# Designing a minibinder for a glyoxalase-like protein

The binder covers an exposed strand edge and a neighbouring threonine-bearing loop on a glyoxalase-like domain-containing protein from Microbacterium testaceum. Every structure and outcome described here comes from computation, not measurement.

Target: MSTDLDHLVFAGPSLADAIDEIERLTGVRGAPGGRHTTTGTANALIALTVDGQPGRRYLEIIGPDPDGVRTASEIPTFGISSLSAPRLAGFALRPDDLDATVERLRSLGTDPGDVEPLGRVRPDGVQLSWRLTRRAGNAWDGLPFLIDWQDSPHPGLGDLPRLELTGLRVTAPAGDARFDALTALGLDPTAGSAALHVDLRGTRAATLSTD

Starting minibinder: SRDRLTKEIVVSLVSRLAAFARKNGIESFDVQWSLASDDGSEKSIVAVDLEGELHRFRSASALEAFVDDVIRAR

Predicted complex (target, then binder):
């Protein structure tokens, strides 16, 4: 079973600082995304290209909604409440069959979390829905979360600034159930601490990591 | 109580509110929702931004009462 990268998550206790840090590292400034009024977060987005080609892949830069009422310490999403600085905080995969993939991972001894439906009604009246797995706010624990956009437009195909994704490497301890889970997801893990490293190229090249 | 937010209940109530907002020319309207699993321990939430005020609901009855009040108040 294989599944595609959907997006990378770069999270911080200040959305503005996280945007600035990606720009400092890569030369590319994320475009304003949206507000997540259910969690009190907001984001900026950058489309990811592979071999120069856009696709259904993006970098999410996320932090507390600057116009919201919650502080970073009140937001467990992606572990924001535990962060002192912006960092790579995880990633999402987009399987062809979310429910089957969840069942497969559970059979291998890992629990990707519960499949949760989400939705939005935009100001123009358009209804959107999608599903994702959630466990412990999807704070980084060595595994991706899984997402199914259903009929919703994919954010990576929008009119966004771009970064080239040139590398993605995942590690997990040998003999750990997560190593088997990452293998089943087609990520070809190597032995090591539970970590993700990604290589990006804008006007400058940078490596982000969960370390 | 049997007051849990389900996708069917949320979509029904939100659709009523969206139709009301559209009919009355309300331009500042946005609804987002996230539903926890049905294992009895996690929280579902509906967030309604109506005319610049953000309202959050964790139960079907609270959301329904809000929708009914908005529609009745005109």
């Amino acid at each position: 079973m294989s599944t595609d990268l959907d997006h990378l998550v770069f999270a911080g206790p200040s959305l503005a600082d996280a945007i600035d840090e990606i720009e400092r590292l890569t030369g590319v400034r994320g475009a304003p995304g949206g507000r997540h009024t259910t969690t009190g977060t907001a984001n900026a987005l950058i489309a990811l290209t592979v071999d120069g080609q856009p696709g259904r892949r993006y970098l999410e830069i996320i932090g507390p909604d600057p116009d919201g009422v919650r502080t970073a310490s009140e937001i467990p999403t992606f572990g924001i409440s535990s962060l002192s600085a912006p960092r790579l905080a995880g990633f999402a995969l987009r399987p062809d069959d979310l429910d089957a993939t969840v069942e497969r991972l559970r059979s291998l001894g890992t629990d990707p979390g519960d499949v949760e439906p989400l939705g939005r009604v935009r100001p123009d009246g358009v209804q959107l829905s999608w599903r994702l797995t959630r466990r412990a706010g999807n704070a980084w624990d060595g595994l991706p979360f899984l997402i199914d956009w259903q009929d919703s437009p994919h954010p990576g195909l929008g009119d966004l600034p771009r970064l080239e994704l040139t590398g993605l490497r995942v590690t997990a301890p040998a003999g750990d159930a997560r190593f088997d889970a990452l293998t089943a997801l087609g990520l070809d893990p190597t032995a090591g601490s539970a970590a993700l490293h990604v290589d990006l190229r804008g006007t400058r090249a940078a490596t982000l990591s969960t370390d | 109580s049997r007051d849990r937010l389900t996708k069917e209940i949320v979509v029904s109530l939100v659709s009523r509110l969206a139709a009301f907002a559209r009919k009355n020319g309300i331009e500042s309207f946005d609804v987002q929702w996230s539903l926890a699993s049905d294992d009895g321990s996690e929280k579902s939430i509906v967030a309604v931004d109506l005319e610049g005020e953000l309202h959050r609901f964790r139960s079907a009855s609270a959301l329904e009462a809000f929708v009914d009040d908005v529609i009745r108040a005109r």

The binder's first strand pairs with the target's edge through backbone hydrogen bonds, from L31's starting counterpart V31 to target V121, W33 to target G119, and L35 to target P117. Its first helix also meets this edge, while its second and third strands cover target T37 and T38.

Mutations always refer to the binder. Each design is compared with the parent sequence, the best so far, and its mutations are kept only if it scores higher.

## The paired strand and the target's arginines

What does D30W+L35F+L54Q do? D30 forms a salt bridge with target R120, L35 rests on target P117, and L54 covers target T37.

Prediction: A large predicted loss. The binder has no reliable modelled placement, so new contacts cannot be read. Removing a charge pair while enlarging side chains at both ends of the paired strand may disrupt docking.

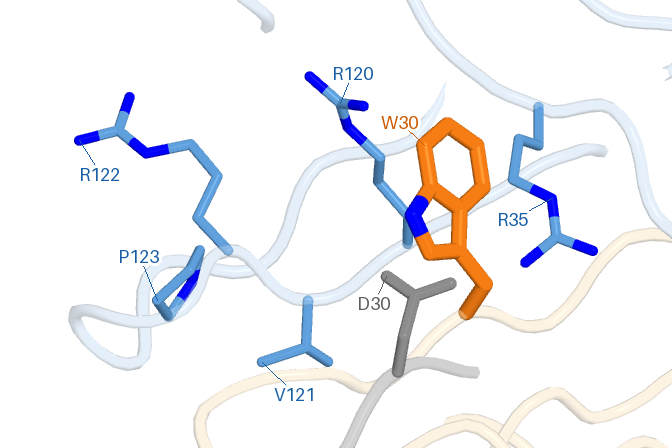
D30W near target R120, V121 and R122, with the old side chain gray, the new one orange and target residues blue. Here and below, any dashes link polar atoms that lie close in one sampled model; the description keeps to bonds found in a majority of the models.

How does K23R+D30E+I45L+R56E fare? K23 has no lasting target contact, D30 pairs with target R120, I45 lies against target T38, and R56 hydrogen-bonds to the backbone of target T37.

Prediction: It scores far below the parent sequence. E30 and L45 keep their partners, and E56 forms a salt bridge with target R70. However, F29 leaves target V121 and A47 leaves target T38, suggesting a shifted fit that the new charge pair cannot offset.

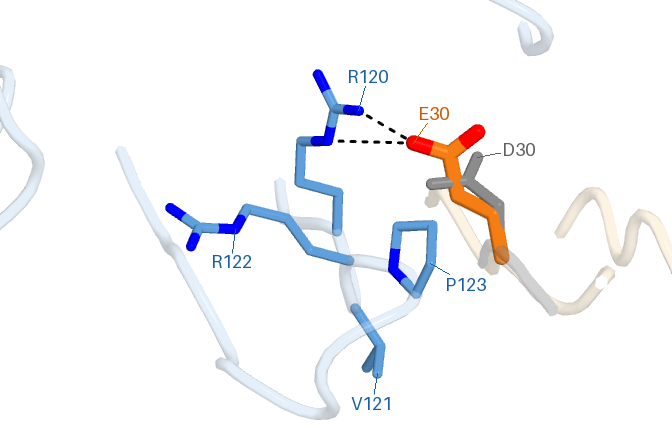
D30E beside target R120, V121 and R122.

What about F29W+D30E+D39R+K43R? F29 rests on target V121 and D30 pairs with target R120, while loop residues D39 and K43 have no persistent partners.

Prediction: This set is predicted to be advantageous and becomes the parent sequence. W29 spreads over target V121, R122 and P123, and R43 forms salt bridges with target D114 and E116. E30 only grazes the target, and R39 has no steady partner. The broader ring and a more positive loop facing acidic residues are plausible contributors.

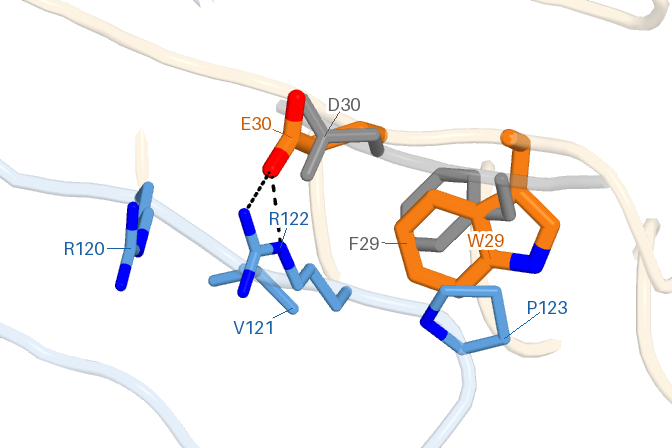
F29W and D30E beside target R120, V121, R122 and P123.

## The sheet and the threonine patch

What follows from K7L+S15F+A36G+A47V? K7 skims target S129, S15 now has no steady partner, A36 brushes target E116, and A47 sits on target T37 and T38.

Prediction: The design outperforms the parent sequence in silico and replaces it. V47 covers the same threonines, and S34 gains contact with target T38, although D49 and R56 lose polar links. L7 and F15 make no lasting contact, and G36 still brushes target E116. Valine favors strands and may fit the threonine methyl groups better, but its effect is not isolated.

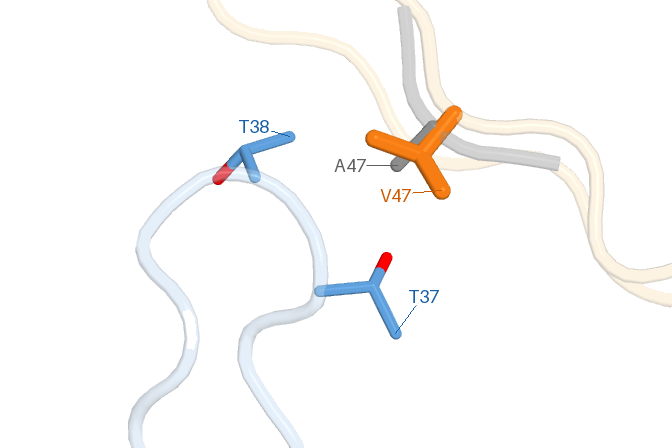
A47V against target T37 and T38.

How does E27T+E30D+G40H+R56E compare? E27 grazes target P123, E30 now lies along target R120 and pairs with target R122, G40 has no steady partner, and R56 brushes target T37.

Prediction: It is predicted to be severely damaging. D30 pairs with target R120, T27 still grazes target P123, and H40 and E56 find no partners. W29 loses its hold on target V121 through P123, a likely source of the loss.

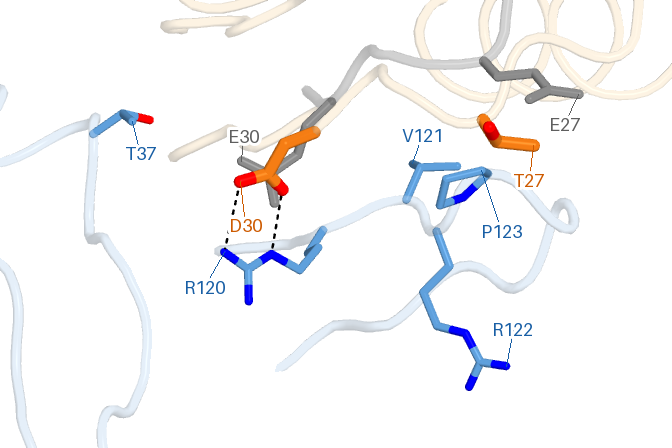
E30D and E27T near target R120, R122 and P123.

What happens with I45L+D49E+L54R? I45 contacts target T38, D49 barely reaches target R35, and L54 covers target T37.

Prediction: These mutations are predicted to be tolerated, with no real change, so the parent sequence stays. L45 and R54 keep the threonine contacts. E49 forms a salt bridge with target R35, but R54 puts a positive charge near that same arginine, and the effects may cancel.

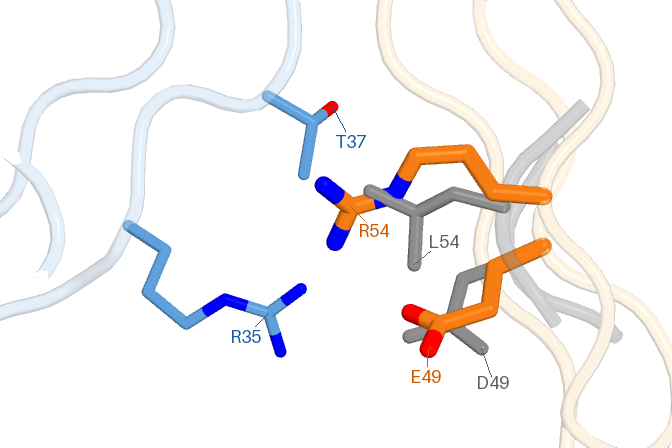
L54R and D49E near target R35 and T37.

Where does V14I+R22F+L35I+I45G lead? V14 touches target V121, R22 has no lasting partner, L35 pairs with target P117, and I45 rests on target T38.

Prediction: The design is predicted to diminish binding sharply. I14 and I35 keep their contacts and F22 adds none, while G45 and S34 largely let go of target T38. Glycine probably uncovers the threonine and loosens the binder's strand, though isoleucine's branching at 35 could also matter.

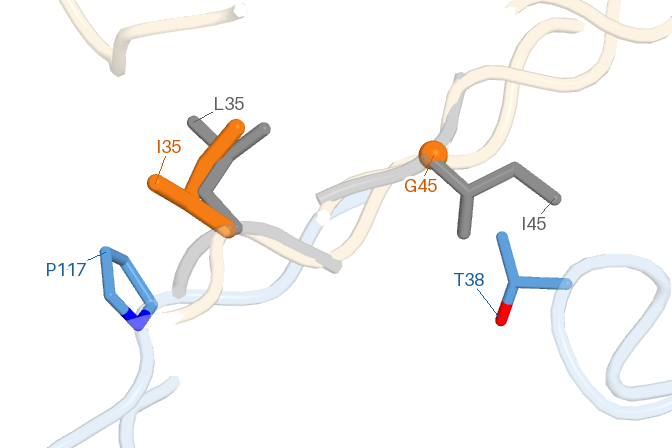
L35I and I45G with target P117 and T38.

## The helix and the target's V121

What is the effect of V14A+E27T+V31L? V14 rests on target V121, V31 shares a backbone hydrogen bond with it, and E27 skims target P123.

Prediction: A predicted gain, and all three mutations are carried forward. The mutated positions keep their contacts. Elsewhere, V11 reaches target Q127, W29 hydrogen-bonds to the backbone of target P123, and E30 switches its salt bridge to target R120. A smaller helix residue combined with a larger strand residue may seat the binder better around target V121.

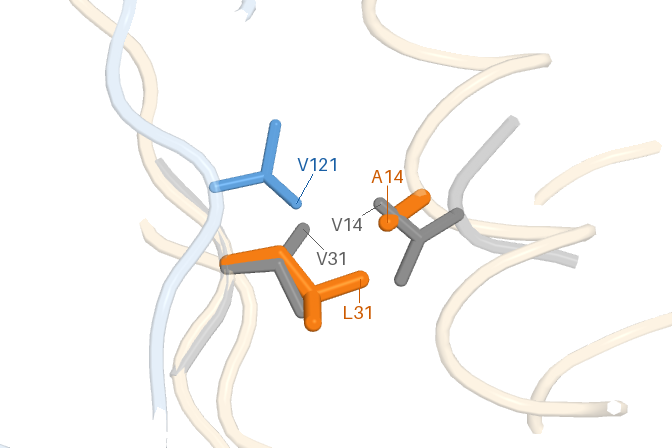
V31L and V14A around target V121.

How does F15M+L31A+S37F+R39L perform? F15 now lies against target Q127, L31 pairs with target V121, S37 hydrogen-bonds to target D114, and R39 now forms a salt bridge with that aspartate.

Prediction: It underperforms in silico. M15 shifts to target V121, A31 keeps the backbone bond, F37 contacts target V115 and P117, and L39 has no partner. Nonpolar side chains cannot replace the polar links to target D114, which may explain part of the loss.

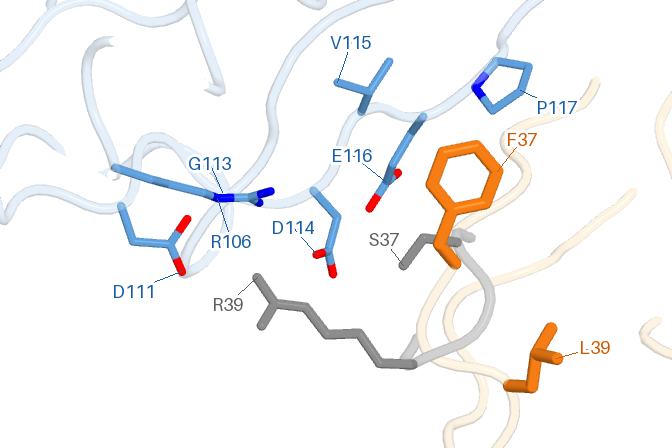
S37F and R39L near target D114, V115 and P117.

What comes of F15L+A18K+W33F+R56A? F15 contacts target Q127, A18 grazes target V121 and G125, and R56 brushes target T37. W33 spans target L118 through V121 plus Q127, and hydrogen-bonds to the backbone of target L118.

Prediction: This design scores below the parent sequence. K18 reaches target G125, but L15 and A56 have no partners. F33 keeps the strand pairing and covers target P117 through G119. It lacks tryptophan's reach and ring NH donor, a plausible cost.

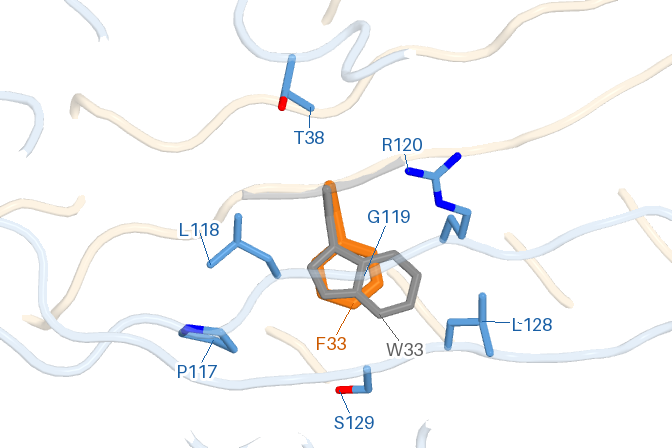
W33F beside target P117, L118 and G119.

## The strand's center and its flanks

What does S34E+L35M+R43A bring? S34 touches target T38 and hydrogen-bonds to target R134, L35 rests on target P117, and R43 pairs with target D114 and E116.

Prediction: A steep predicted loss. E34 gains a salt bridge with target R134 and a hydrogen bond to target T38, and M35 stays on target P117. But A43 abandons the acidic pair, and W33 loses its bond to target L118 and its contact with target R120 and V121. These losses probably outweigh the new links.

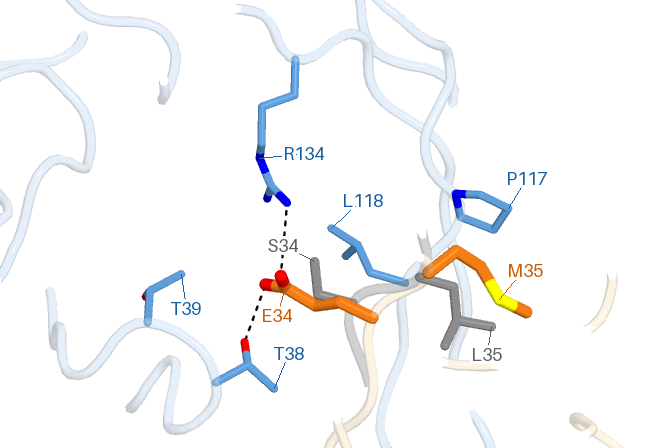
S34E and L35M with target T38, P117 and R134.

How about V11L+Q32N+W33T+S37Y? V11 contacts target Q127, Q32 hydrogen-bonds to target R35 and T37, W33 lies across the target's edge strand, and S37 bonds to target D114.

Prediction: It scores far below the parent sequence, and no dependable bound arrangement emerges. Shortening Q32 and removing the W33 ring may weaken both faces of the paired strand at once.

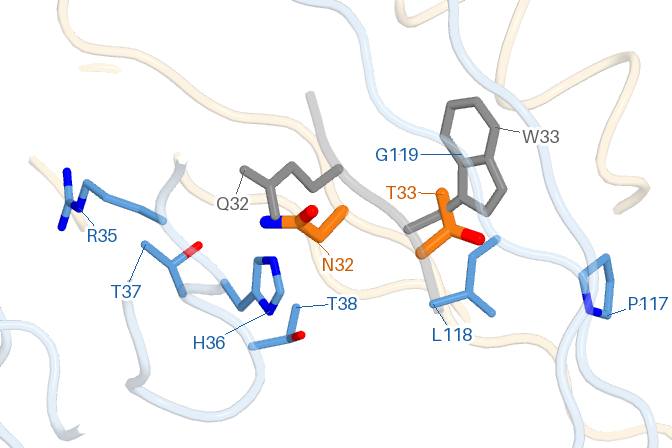
W33T and Q32N near target R35, T37, L118 and G119.

What results from L7V+A18L+I45L? L7 has no steady partner, A18 skims target V121 and G125, and I45 lies on target T38.

Prediction: The outcome is essentially unchanged in silico, and the mutations are not kept. V7 reaches target P117, L18 meets target G125, and L45 stays on target T38. W29 and W33 each give up some contact, perhaps offsetting the helix's gains.

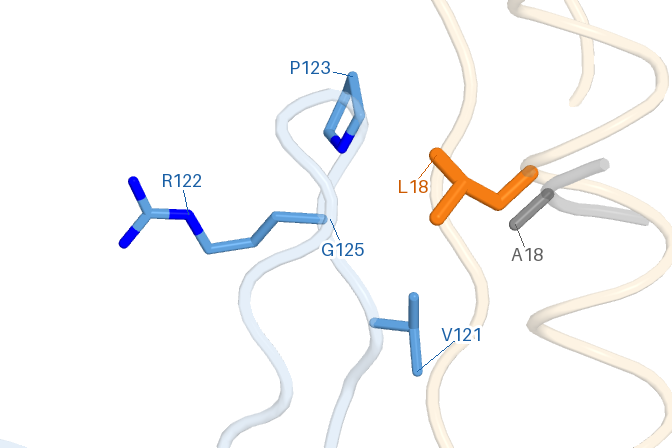
A18L near target V121 and G125.

How does A14S+E30D+L35Y rank? A14 touches target V121, E30 pairs with target R120 and contacts target P123, and L35 rests on target P117.

Prediction: It is predicted to be strongly damaging. S14 and Y35 keep their partners, and D30 keeps the salt bridge but no longer reaches target P123. W33 loses its bond to target L118, and V11 leaves target Q127. A hydroxyl beside valine or a bulky ring on proline may disturb the fit.

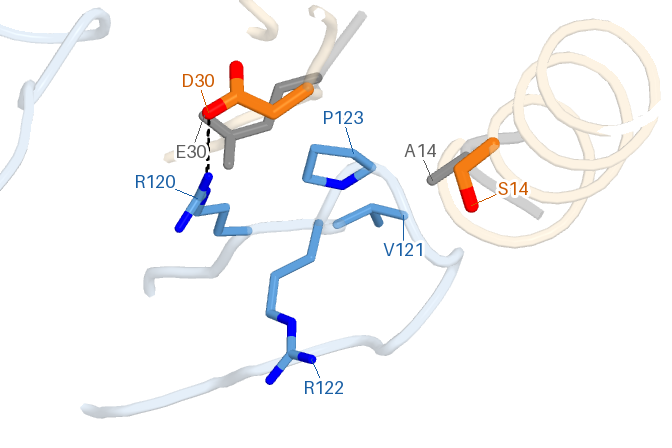
E30D and A14S near target R120, V121 and P123.

What changes with L31F+S34K+L54G+R56W? L31 pairs with target V121, S34 touches target T38 and bonds to target R134, L54 covers target T37, and R56 grazes it.

Prediction: The set is predicted to diminish binding. F31 keeps the backbone bond, and W56 only brushes target T37. K34 makes broader contact but brings a positive charge near target R134, while G54 leaves target T37. Both repulsion and lost coverage could contribute.

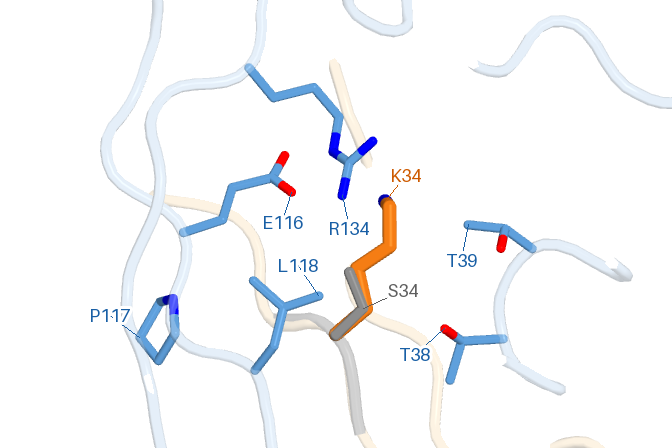
S34K among target T38, L118 and R134.

## The strand ends and the binder's loop

What is expected of W29Q+S34I+G36R+R56Y? W29 covers target V121 through P123, S34 bonds to target R134, G36 skims target E116, and R56 brushes target T37.

Prediction: A predicted loss. Q29 and Y56 only graze the target, and I34 contacts target T38 and L118 without serine's hydrogen bond. R36 pairs with target E116 but sits near target R134, and R43 loses its salt bridges. The new arginine may merely displace an existing one, while the W29 ring goes unreplaced.

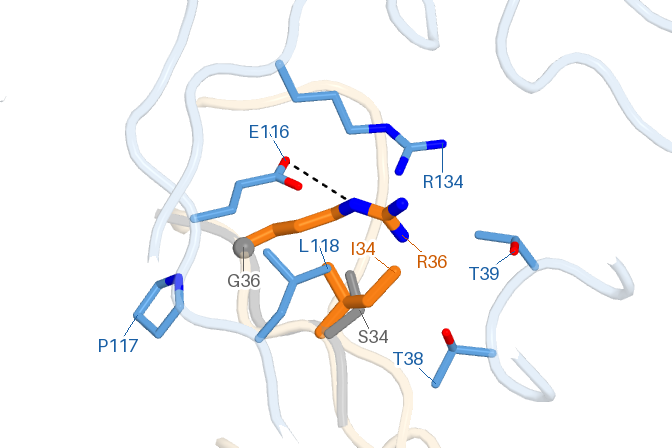
S34I and G36R near target E116, L118 and R134.

How does V11T+A18G+E30A+L35F turn out? V11 contacts target Q127, A18 grazes target V121 and G125, E30 pairs with target R120, and L35 sits on target P117.

Prediction: It underperforms badly in silico. T11 and G18 make little or no contact, and A30 cannot form a salt bridge. F35 stays on target P117, but W33 loses its links to target V121 and the L118 backbone. As with methionine and tyrosine at 35, the replacement may be unsettling the nearby tryptophan.

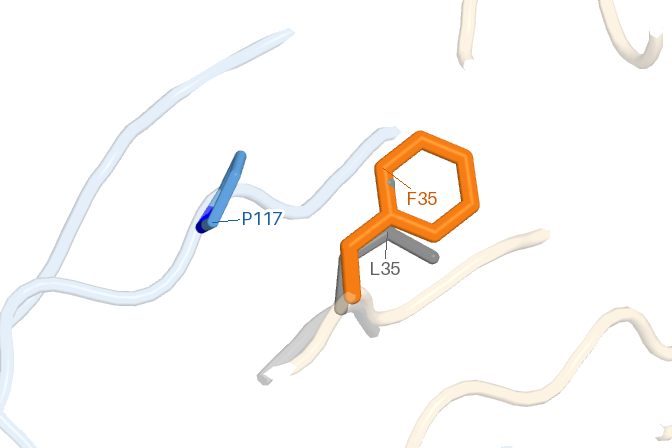
L35F against target P117.

What does F15L+G36Y+R39I+I45V yield? F15 contacts target Q127, G36 brushes target E116, R39 pairs with target D114, and I45 rests on target T38.

Prediction: It scores below the parent sequence. Y36 lies against target E116, V45 keeps its threonine contact, and L15 only skims target G125. I39 has no partner, and R43 loses its salt bridge with target E116. Weaker charge pairing along the loop is a likely contributor.

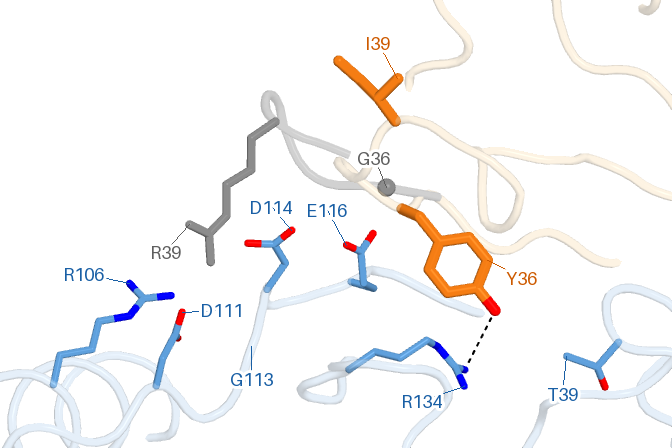
G36Y and R39I near target D114, E116 and R134.

## What the target wants

The best design carries K7L+V14A+S15F+E27T+F29W+D30E+V31L+A36G+D39R+K43R+A47V. It scores far above the start, with a confidently predicted interface.

Final sequence: SRDRLTLEIVVSLAFRLAAFARKNGITSWELQWSLGSDRGSERSIVVVDLEGELHRFRSASALEAFVDDVIRAR

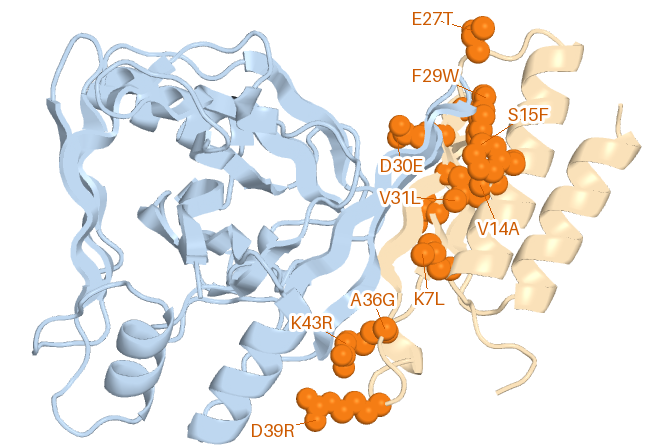
The final complex, with the target pale blue, the binder pale orange and side chains that differ from the start shown as orange spheres.

Because mutations come in groups, individual preferences are inferences. The predictions favor a binder strand whose backbone at 31, 33 and 35 pairs with target V121, G119 and P117. Tryptophan suits both 29, over target V121 through P123, and 33, across the edge strand. They also favor glutamate at 30 beside target R120, glutamine at 32 reaching target R35 and T37, and a small serine at 34 bonding to target R134. Every design replacing L35 suffers a large predicted loss, even when contact with target P117 survives.

Around that strand, the predictions favor alanine at 14 together with leucine at 31, and V11 and F15 against target Q127. Target D114 and E116 are best met by a loop with G36, S37, R39 and R43. Target T37 and T38 suit aliphatic side chains at 45, 47 and 54, although leucine at 45 and arginine at 54 (alongside E49) can be tolerated.

The predictions argue against shrinking either tryptophan, enlarging 34 or 36, stripping the loop's arginines, or placing glycine over the threonines. An added salt bridge offers no predicted benefit in designs that also unseat these contacts.